The surface this binder covers on its target, a NifB/NifX family molybdenum-iron cluster-binding protein from Treponema sp., consists of a strand and the helices flanking it, near the C-terminus. It mixes aromatic and aliphatic side chains with charged ones, mostly lysines. The binder is a helical protein of 65 residues that meets this surface chiefly through its first and third helices.

Target sequence: MSYKIAVASSDGLIVDGHFGATDAFEIYEVNEEGFSKLESRTIEVPSDGEKKEVKADTRCGCGCAGFIPYKIEALKDCKAVLCARIGPGAKQQLERSGITAFDVVCKIDEALEKISTFYKKSKL

Starting binder sequence: SNSIAEKFAFKLFMKYEDEALKTLDKIKKKAKNKEEYRELAREYAKDNPELLALLLYFVERFEEQ

The predicted pose of the binder on its target:
Amino acid sequence: MSYKIAVASSDGLIVDGHFGATDAFEIYEVNEEGFSKLESRTIEVPSDGEKKEVKADTRCGCGCAGFIPYKIEALKDCKAVLCARIGPGAKQQLERSGITAFDVVCKIDEALEKISTFYKKSKL
Amino acid sequence: SNSIAEKFAFKLFMKYEDEALKTLDKIKKKAKNKEEYRELAREYAKDNPELLALLLYFVERFEEQ
């Protein structure tokens, strides 16, 4: 009936964020009547003390590879994530959690209108 | 659930939304089953492989009457 979409956006208007570099996602609810923003969800990451123990030699291009599981867990209630870029490892981990990653650059409102229509047609 | 197909289809939908929706409406009016849906999709999009891929994505997900 309704579902949630997480959006990586730096200004709250354009889908422009890199999944691995984004620490706050704009969460939207989508239903038959349209869509609305629910919250800006900040992803909790380990404190500085734990970073000394993180396997820092894992490289994803953003230096955040160890935090991808935390992002995915925080977004488990979402059907999909919209971002401008996403690395293949993060994409695979999202898919294993049942979350589809769409890489798109456009206005958030436009993307949500199109994705809602897309999902309606995919179910019918 | 094939999310690779879903991602690819959505990228095509961003490009072909209006044409795809109009064509799907024509297909649903004329066809009675998935085989006929596929045949009409191939006919209507024979000159556009990207549109064909998008139409087939949707046709495979139609409920038959």

All structures and binding outcomes described here are computed predictions, not measurements. Each trial mutates the reference, the best design so far, and is compared with it. Mutations are always in the binder.

Trial 1 introduces Lys28→Ile + Tyr57→Phe, and predicted affinity is much lower. Lys28, in the first helix, has no stable target contact, while Tyr57, in the third, rests against the target's Phe118. Phenylalanine keeps the ring but lacks the hydroxyl, and isoleucine replaces a charge with a branched hydrocarbon. The variant cannot be placed reliably on the target, so its contacts offer no explanation.

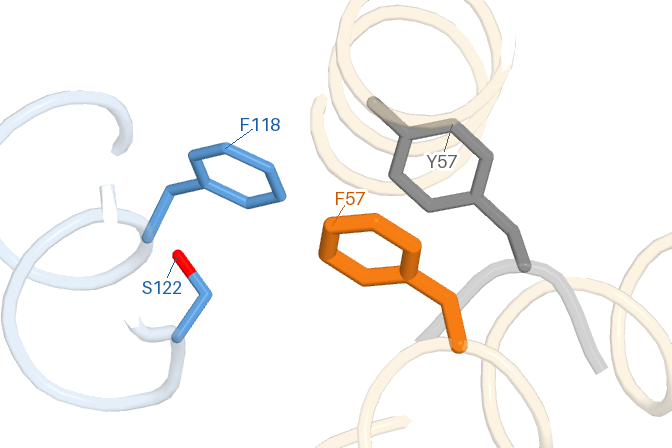
Tyr57→Phe beside target Phe118 and Ser122, with the old side chain in gray, the new one in orange and target residues in blue. The close-ups each come from a single predicted structure, whose polar contacts are dashed; some don't hold up in repeat predictions, and the text doesn't count them.

With Leu21→Val + Arg61→Met in trial 2, the predicted effect is strongly negative. Leu21, in the first helix, lies against the target's Thr117 and Lys121, and Arg61, in the third, against its Ser122. No dependable binding arrangement emerges. Valine is shorter than leucine and less suited to a helix, so it may fit poorly here, although the loss of arginine could also contribute.

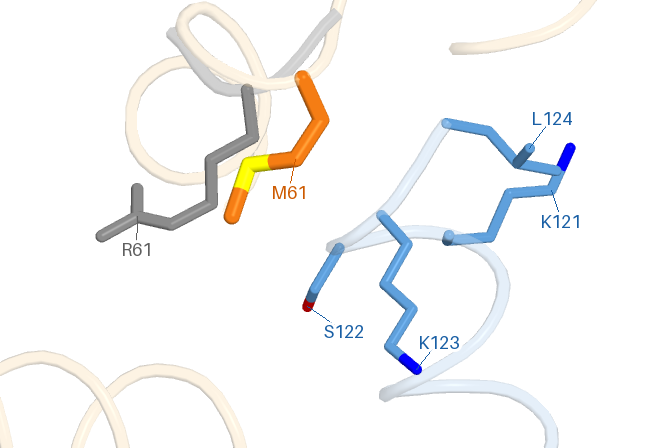
Arg61→Met, overlaid on the reference pose, near target residues Lys121 to Leu124.

Trial 3 tests Lys7→Arg + Phe13→Arg, both in the first helix. Predicted binding is greatly reduced, and the binder's position becomes uncertain. In the reference, Lys7 forms a salt bridge with the target's Glu95 but also approaches the like charge of its Lys91. Phe13 covers target Lys114, Thr117 and Phe118. Arginine at 13 would trade nonpolar packing for a positive charge beside a lysine, a plausible source of the penalty.

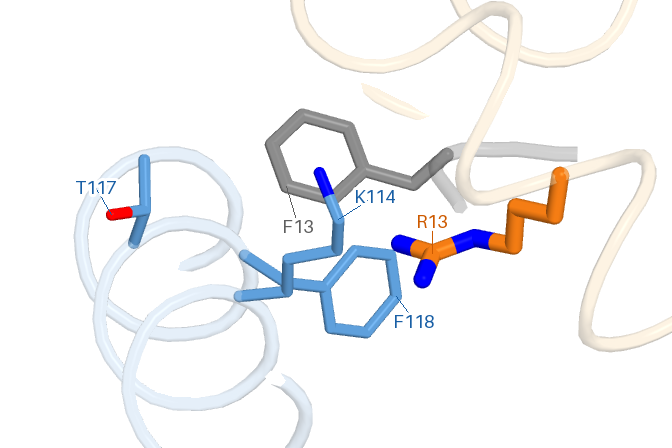
Phe13→Arg, overlaid on the reference pose, with target Lys114, Thr117 and Phe118.

For Glu6→Asp + Lys11→Met, trial 4, predicted affinity is far lower. Glu6, early in the first helix, hydrogen-bonds to the target's Thr100 and Tyr119 and lies along its Phe102 and Phe118. Aspartate has the same charge but is one methylene shorter, perhaps too short for those bonds. Methionine, further along the helix, cannot reproduce the salt bridge from Lys11 to target Asp103. The model finds no trustworthy pose.

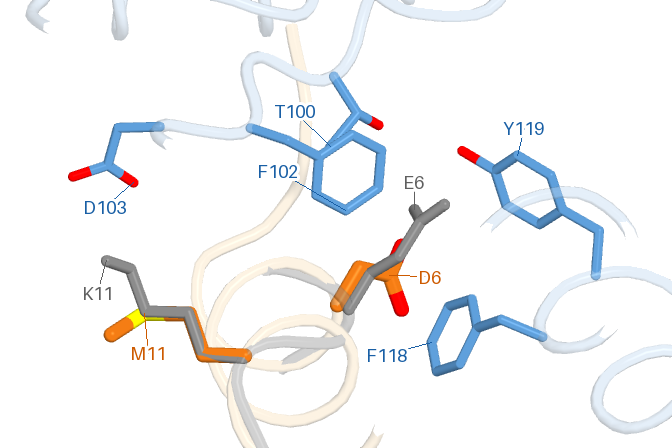
Glu6→Asp + Lys11→Met, overlaid on the reference pose, with target Thr100, Phe102, Asp103, Phe118 and Tyr119.

Trial 5 pairs Glu6→Val + Phe10→Tyr, with a large negative effect on predicted binding. Phe10, one helical turn from Glu6, sits among the target's Phe102, Lys114, Ile115 and Phe118. Tyrosine would push a hydroxyl into this largely nonpolar setting, while a valine side chain can make none of the hydrogen bonds of Glu6. Either could explain why the complex is no longer well defined.

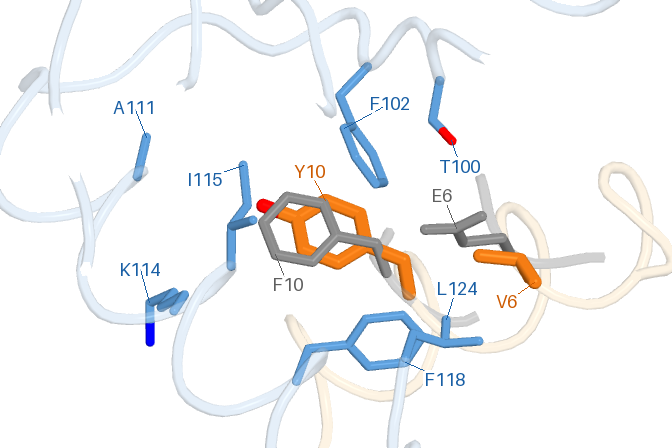
Glu6→Val + Phe10→Tyr among target Thr100, Phe102, Lys114, Ile115 and Phe118.

In trial 6, Phe10→Trp + Glu17→Ile, predicted binding is sharply reduced. The larger ring still meets target Ile115 and Phe118, but leaves Phe102, reaches Lys79 and hydrogen-bonds to Thr100. Ile17, in the middle of the first helix, touches target Lys114 without the salt bridge that Glu17 provides. The binder shifts, its Asp18 pairs with Lys114 instead, and its Ser3 and Glu6 lose their hydrogen bonds to target Glu95 and Thr100, respectively. The new contacts evidently do not compensate.

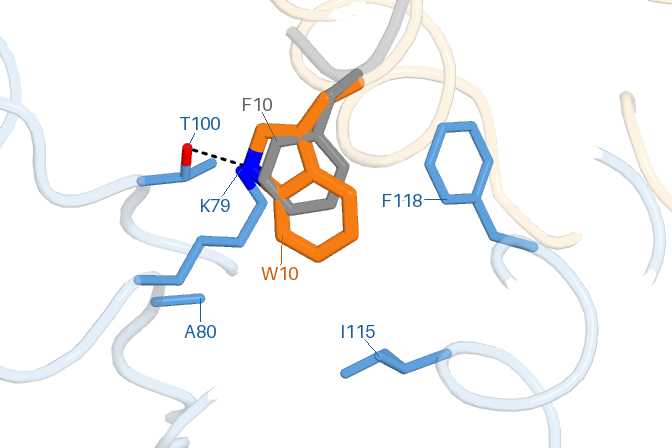
Phe10→Trp, with the old binder overlaid on the new pose, beside target Lys79, Thr100, Ile115 and Phe118.

Trial 7 makes Glu17→Gly + Asn33→Lys, and the predicted effect is negative. Position 33 lies in a loop and stays clear of the target with either residue. Glycine removes the salt bridge to target Lys114 and tends to loosen a helix, making it the likelier cause. The binder moves here too, and the same hydrogen bonds from its Ser3 and Glu6 disappear.

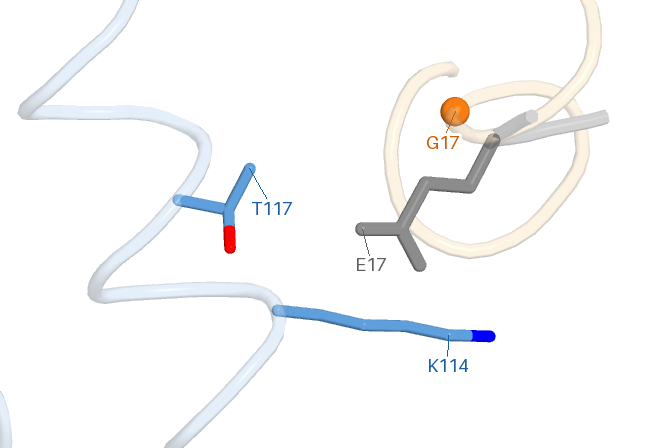
Glu17→Gly opposite target Lys114 and Thr117.

Lys11→Met + Glu17→Ser, in trial 8, gives lower predicted affinity. Met11 settles against the target's Phe102 and Ser17 touches its Lys114, but the salt bridges to Asp103 and Lys114 are gone, as are the binder's Ser3 and Glu6 bonds to Glu95 and Thr100. Neutral contact seems a poor substitute for at least one of these charge pairs. Because Met11 also appears in trial 4, the larger loss there points toward Asp6.

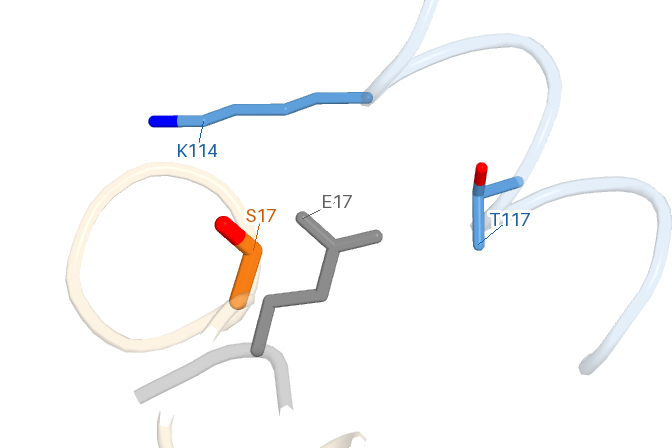
Glu17→Ser facing target Lys114 and Thr117.

Trial 9 combines Leu21→Ser + Tyr57→Phe. Predicted affinity is much lower, with no reliable docked structure. Small, polar serine is unlikely to cover target Thr117 and the hydrocarbon stem of Lys121 as leucine does. The missing hydroxyl at 57, next to target Phe118, may matter as well, and this pair cannot separate the two effects.

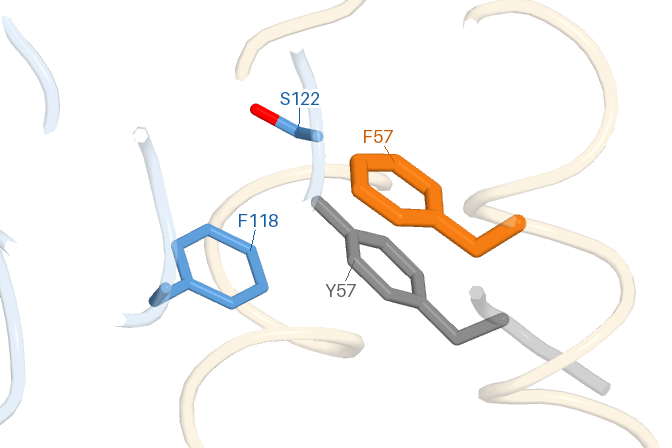
Tyr57→Phe alongside target Phe118 and Ser122.

The mutations of trial 10 are Leu21→Met + Asp25→Leu, and their predicted effect is strongly negative. These first-helix positions, a turn apart, both engage the target's Lys121, Leu21 by packing and Asp25 through a salt bridge. Met21 keeps Lys121 but loses Thr117, and Leu25 finds no lasting partner. Two hydrophobic side chains thus appear to serve this spot less well than a leucine and an acid.

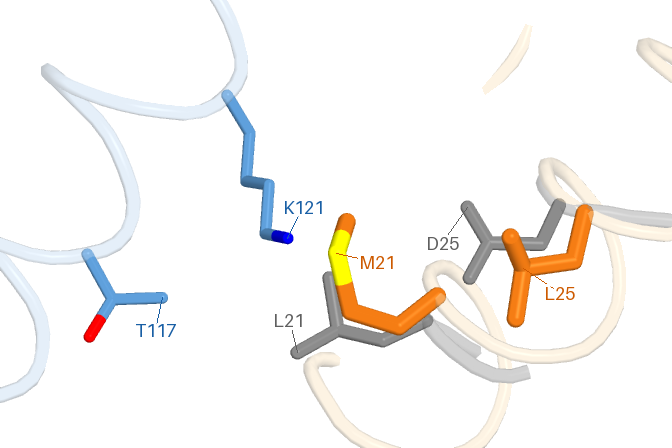
Leu21→Met + Asp25→Leu with target Thr117 and Lys121.

Under Phe10→Met + Tyr57→Phe, trial 11, predicted binding is reduced. Phe57 still contacts target Phe118, so the hydroxyl is not required for that contact. Flexible Met10 retains target Phe102, Ile115 and Phe118 but exchanges Lys114 for Tyr119. The binder slides, losing the Glu6 bond to target Thr100 and bringing its Lys11 near the like-charged target Lys91. A flat, rigid ring at 10 may hold the helix in register better.

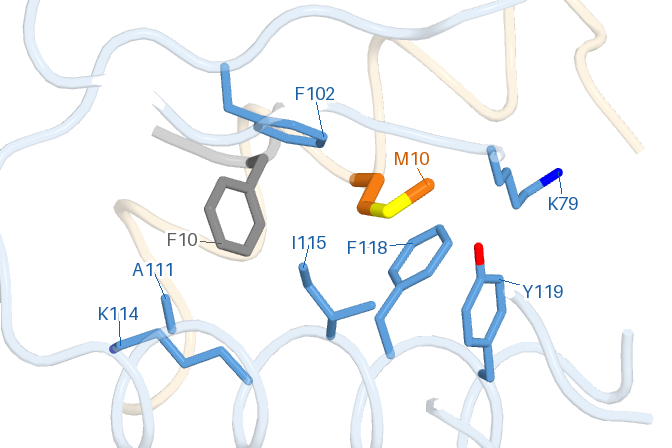
Phe10→Met among target Phe102, Lys114, Ile115, Phe118 and Tyr119.

Trial 12 introduces Lys28→Arg + Glu63→Trp, for which predicted affinity is lower. Neither residue at 28 engages the target. Glu63, in the binder's C-terminal tail, only grazes target Leu124, and tryptophan forms no stable contact despite its size. So small a change in contacts does not account for the result.

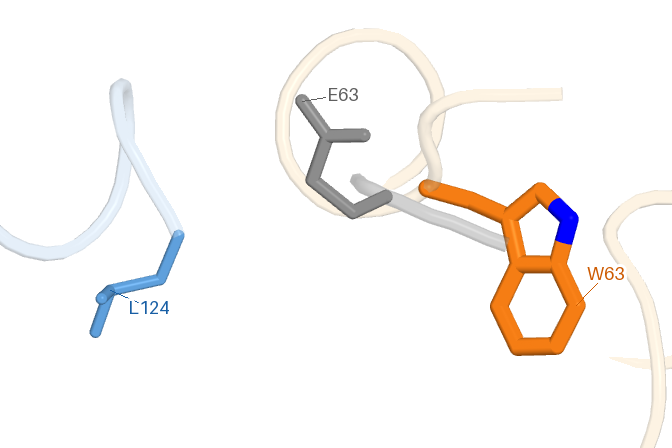
Glu63→Trp near target Leu124.

Trial 13 introduces Ile4→Arg + Phe62→Met, for which predicted affinity is higher. Ile4, near the start of the first helix, just brushes the target's Glu95, and Phe62, in the tail, leans on its Leu124. Neither replacement holds a target contact, so the gain has no evident source at the interface. Arginine may simply suit an exposed helical position better than isoleucine. Both mutations are carried into the new reference.

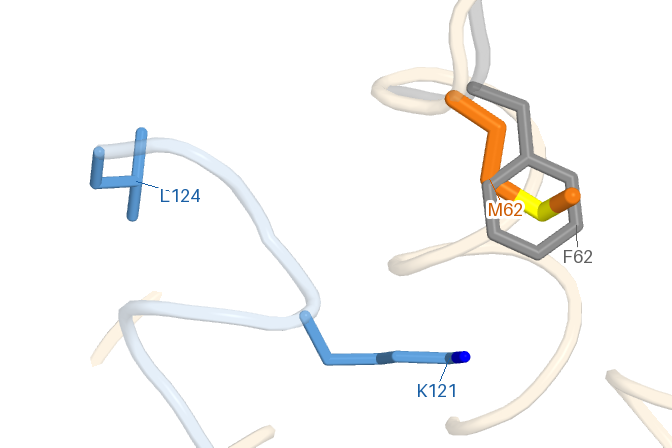
Phe62→Met near target Lys121 and Leu124.

With Phe10→Ile + Leu21→Trp in trial 14, predicted binding is greatly reduced. Isoleucine puts a smaller, branched group where the ring fits between target Phe102, Ile115 and Phe118. Tryptophan is much bulkier than the leucine lying against target Lys121. Underfilling one site and crowding the other are both reasonable suspects, but the model gives no credible pose in which to check them.

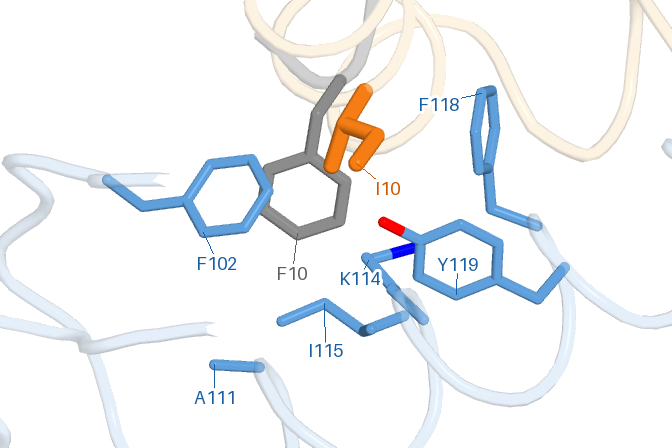
Phe10→Ile surrounded by target Phe102, Lys114, Ile115, Phe118 and Tyr119.

Trial 15 tests Ser3→Met + Lys7→Ala at the start of the first helix, and the predicted effect is positive. Ser3 touches only the target's Glu95, whereas methionine extends across Glu95, Gly98 and Thr100. In the current reference, Lys7 lies along target residues Thr100 to Phe102 and close to Lys91, without its earlier salt bridge. Helix-favoring alanine only skims these residues and removes the like charge. Broader packing and less repulsion may both help, and the pair joins Arg4 and Met62 in the reference.

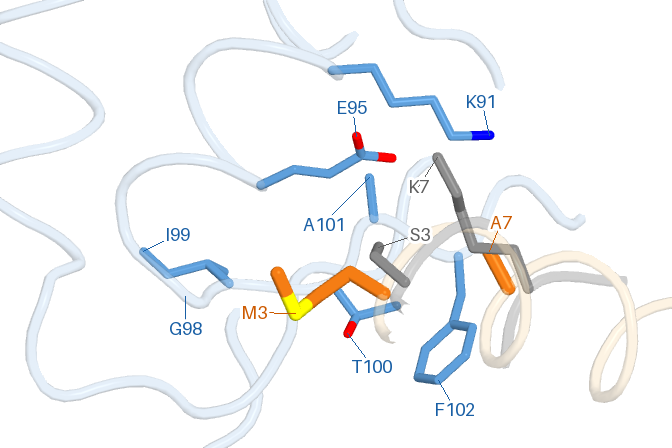
Ser3→Met + Lys7→Ala with target Lys91, Glu95, Gly98, Thr100 and Phe102.

For Phe10→His + Glu17→Asp, trial 16, predicted affinity is far lower. Asp17 preserves the salt bridge to target Lys114. His10 gains a hydrogen bond to target Tyr119 but gives up Val104 and Lys114, both touched by Phe10 in this reference. The binder's Glu6 also detaches from target Thr100, and its Met3 from Glu95. A polar ring in a nonpolar site is the more likely culprit, though the shorter acid may share the cost.

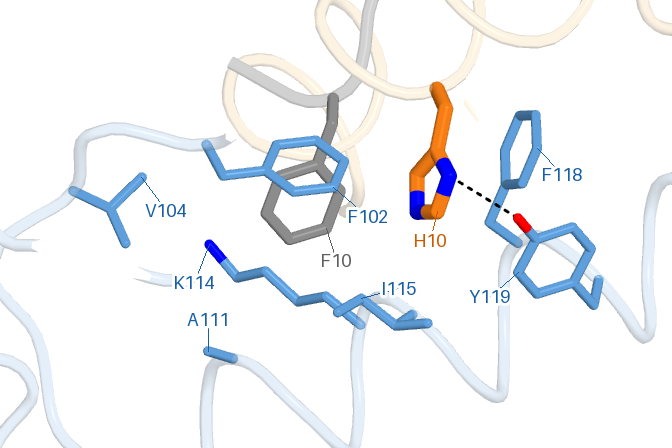
Phe10→His among target Phe102, Val104, Lys114, Ile115, Phe118 and Tyr119.

Trial 17 makes Lys11→His + Arg61→Phe, and predicted binding is essentially unchanged. Histidine loses the salt bridge to target Asp103. Phe61 rests on target Ser122 as arginine does, while the binder's Phe58 loses touch with that serine. Unless opposing effects cancel, neither the bridge nor the charge at 61 is essential. The reference is retained.

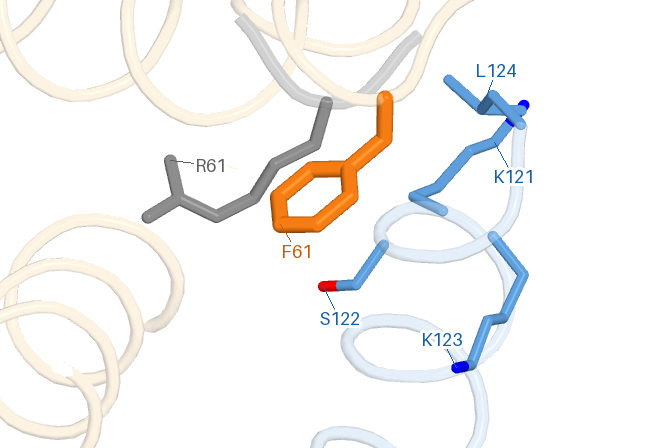
Lys11→His is not drawn in this view of Arg61→Phe near target residues Lys121 to Leu124.

The best design overall is that of trial 15, carrying Ser3→Met + Ile4→Arg + Lys7→Ala + Phe62→Met. Its predicted binding is greatly improved over the start, and its interface is modelled with confidence.

Final binder sequence: SNMRAEAFAFKLFMKYEDEALKTLDKIKKKAKNKEEYRELAREYAKDNPELLALLLYFVERMEEQ

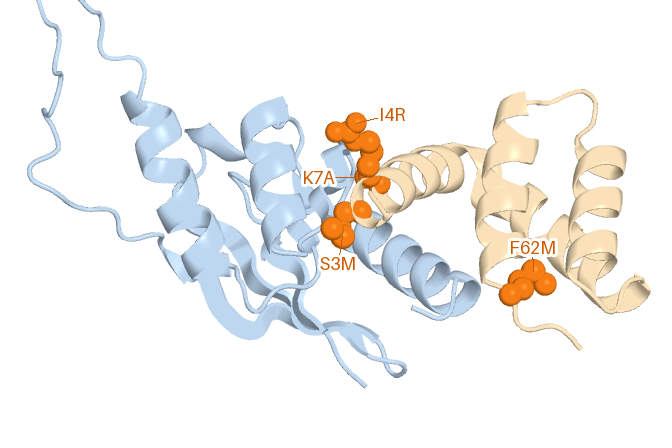
The final complex, with the target in pale blue, the binder in pale orange and side chains that differ from the start as orange spheres.

Since every mutation is tested in a pair, the preferences of single positions remain inferences. The predictions favor a nonpolar center, with the binder's Phe10 set among target Phe102, Val104, Lys114, Ile115 and Phe118, and its Ala9, Phe13, Tyr57 and Phe58 gathered around that same Phe118. They also favor leucine at 21, against target Thr117 and Lys121. Every variant that replaces Phe10 or Leu21 has lower predicted affinity, even when the new residue is hydrophobic, which suggests that shape matters as much as polarity.

Around this center, the predictions favor glutamate at binder position 6, long enough to bond with target Thr100 and Tyr119, and glutamate at 17 to pair with target Lys114. Toward target Glu95, Gly98 and Thr100, they prefer methionine at 3 together with a small, neutral residue at 7. Positions 11 and 61 appear more tolerant, and contact from 62 to target Leu124 seems dispensable. The changes they weigh against are shortening or neutralizing the two glutamates, resizing the residues at 10 and 21 or making them polar, and placing positive charge next to the target's Lys91 or Lys114.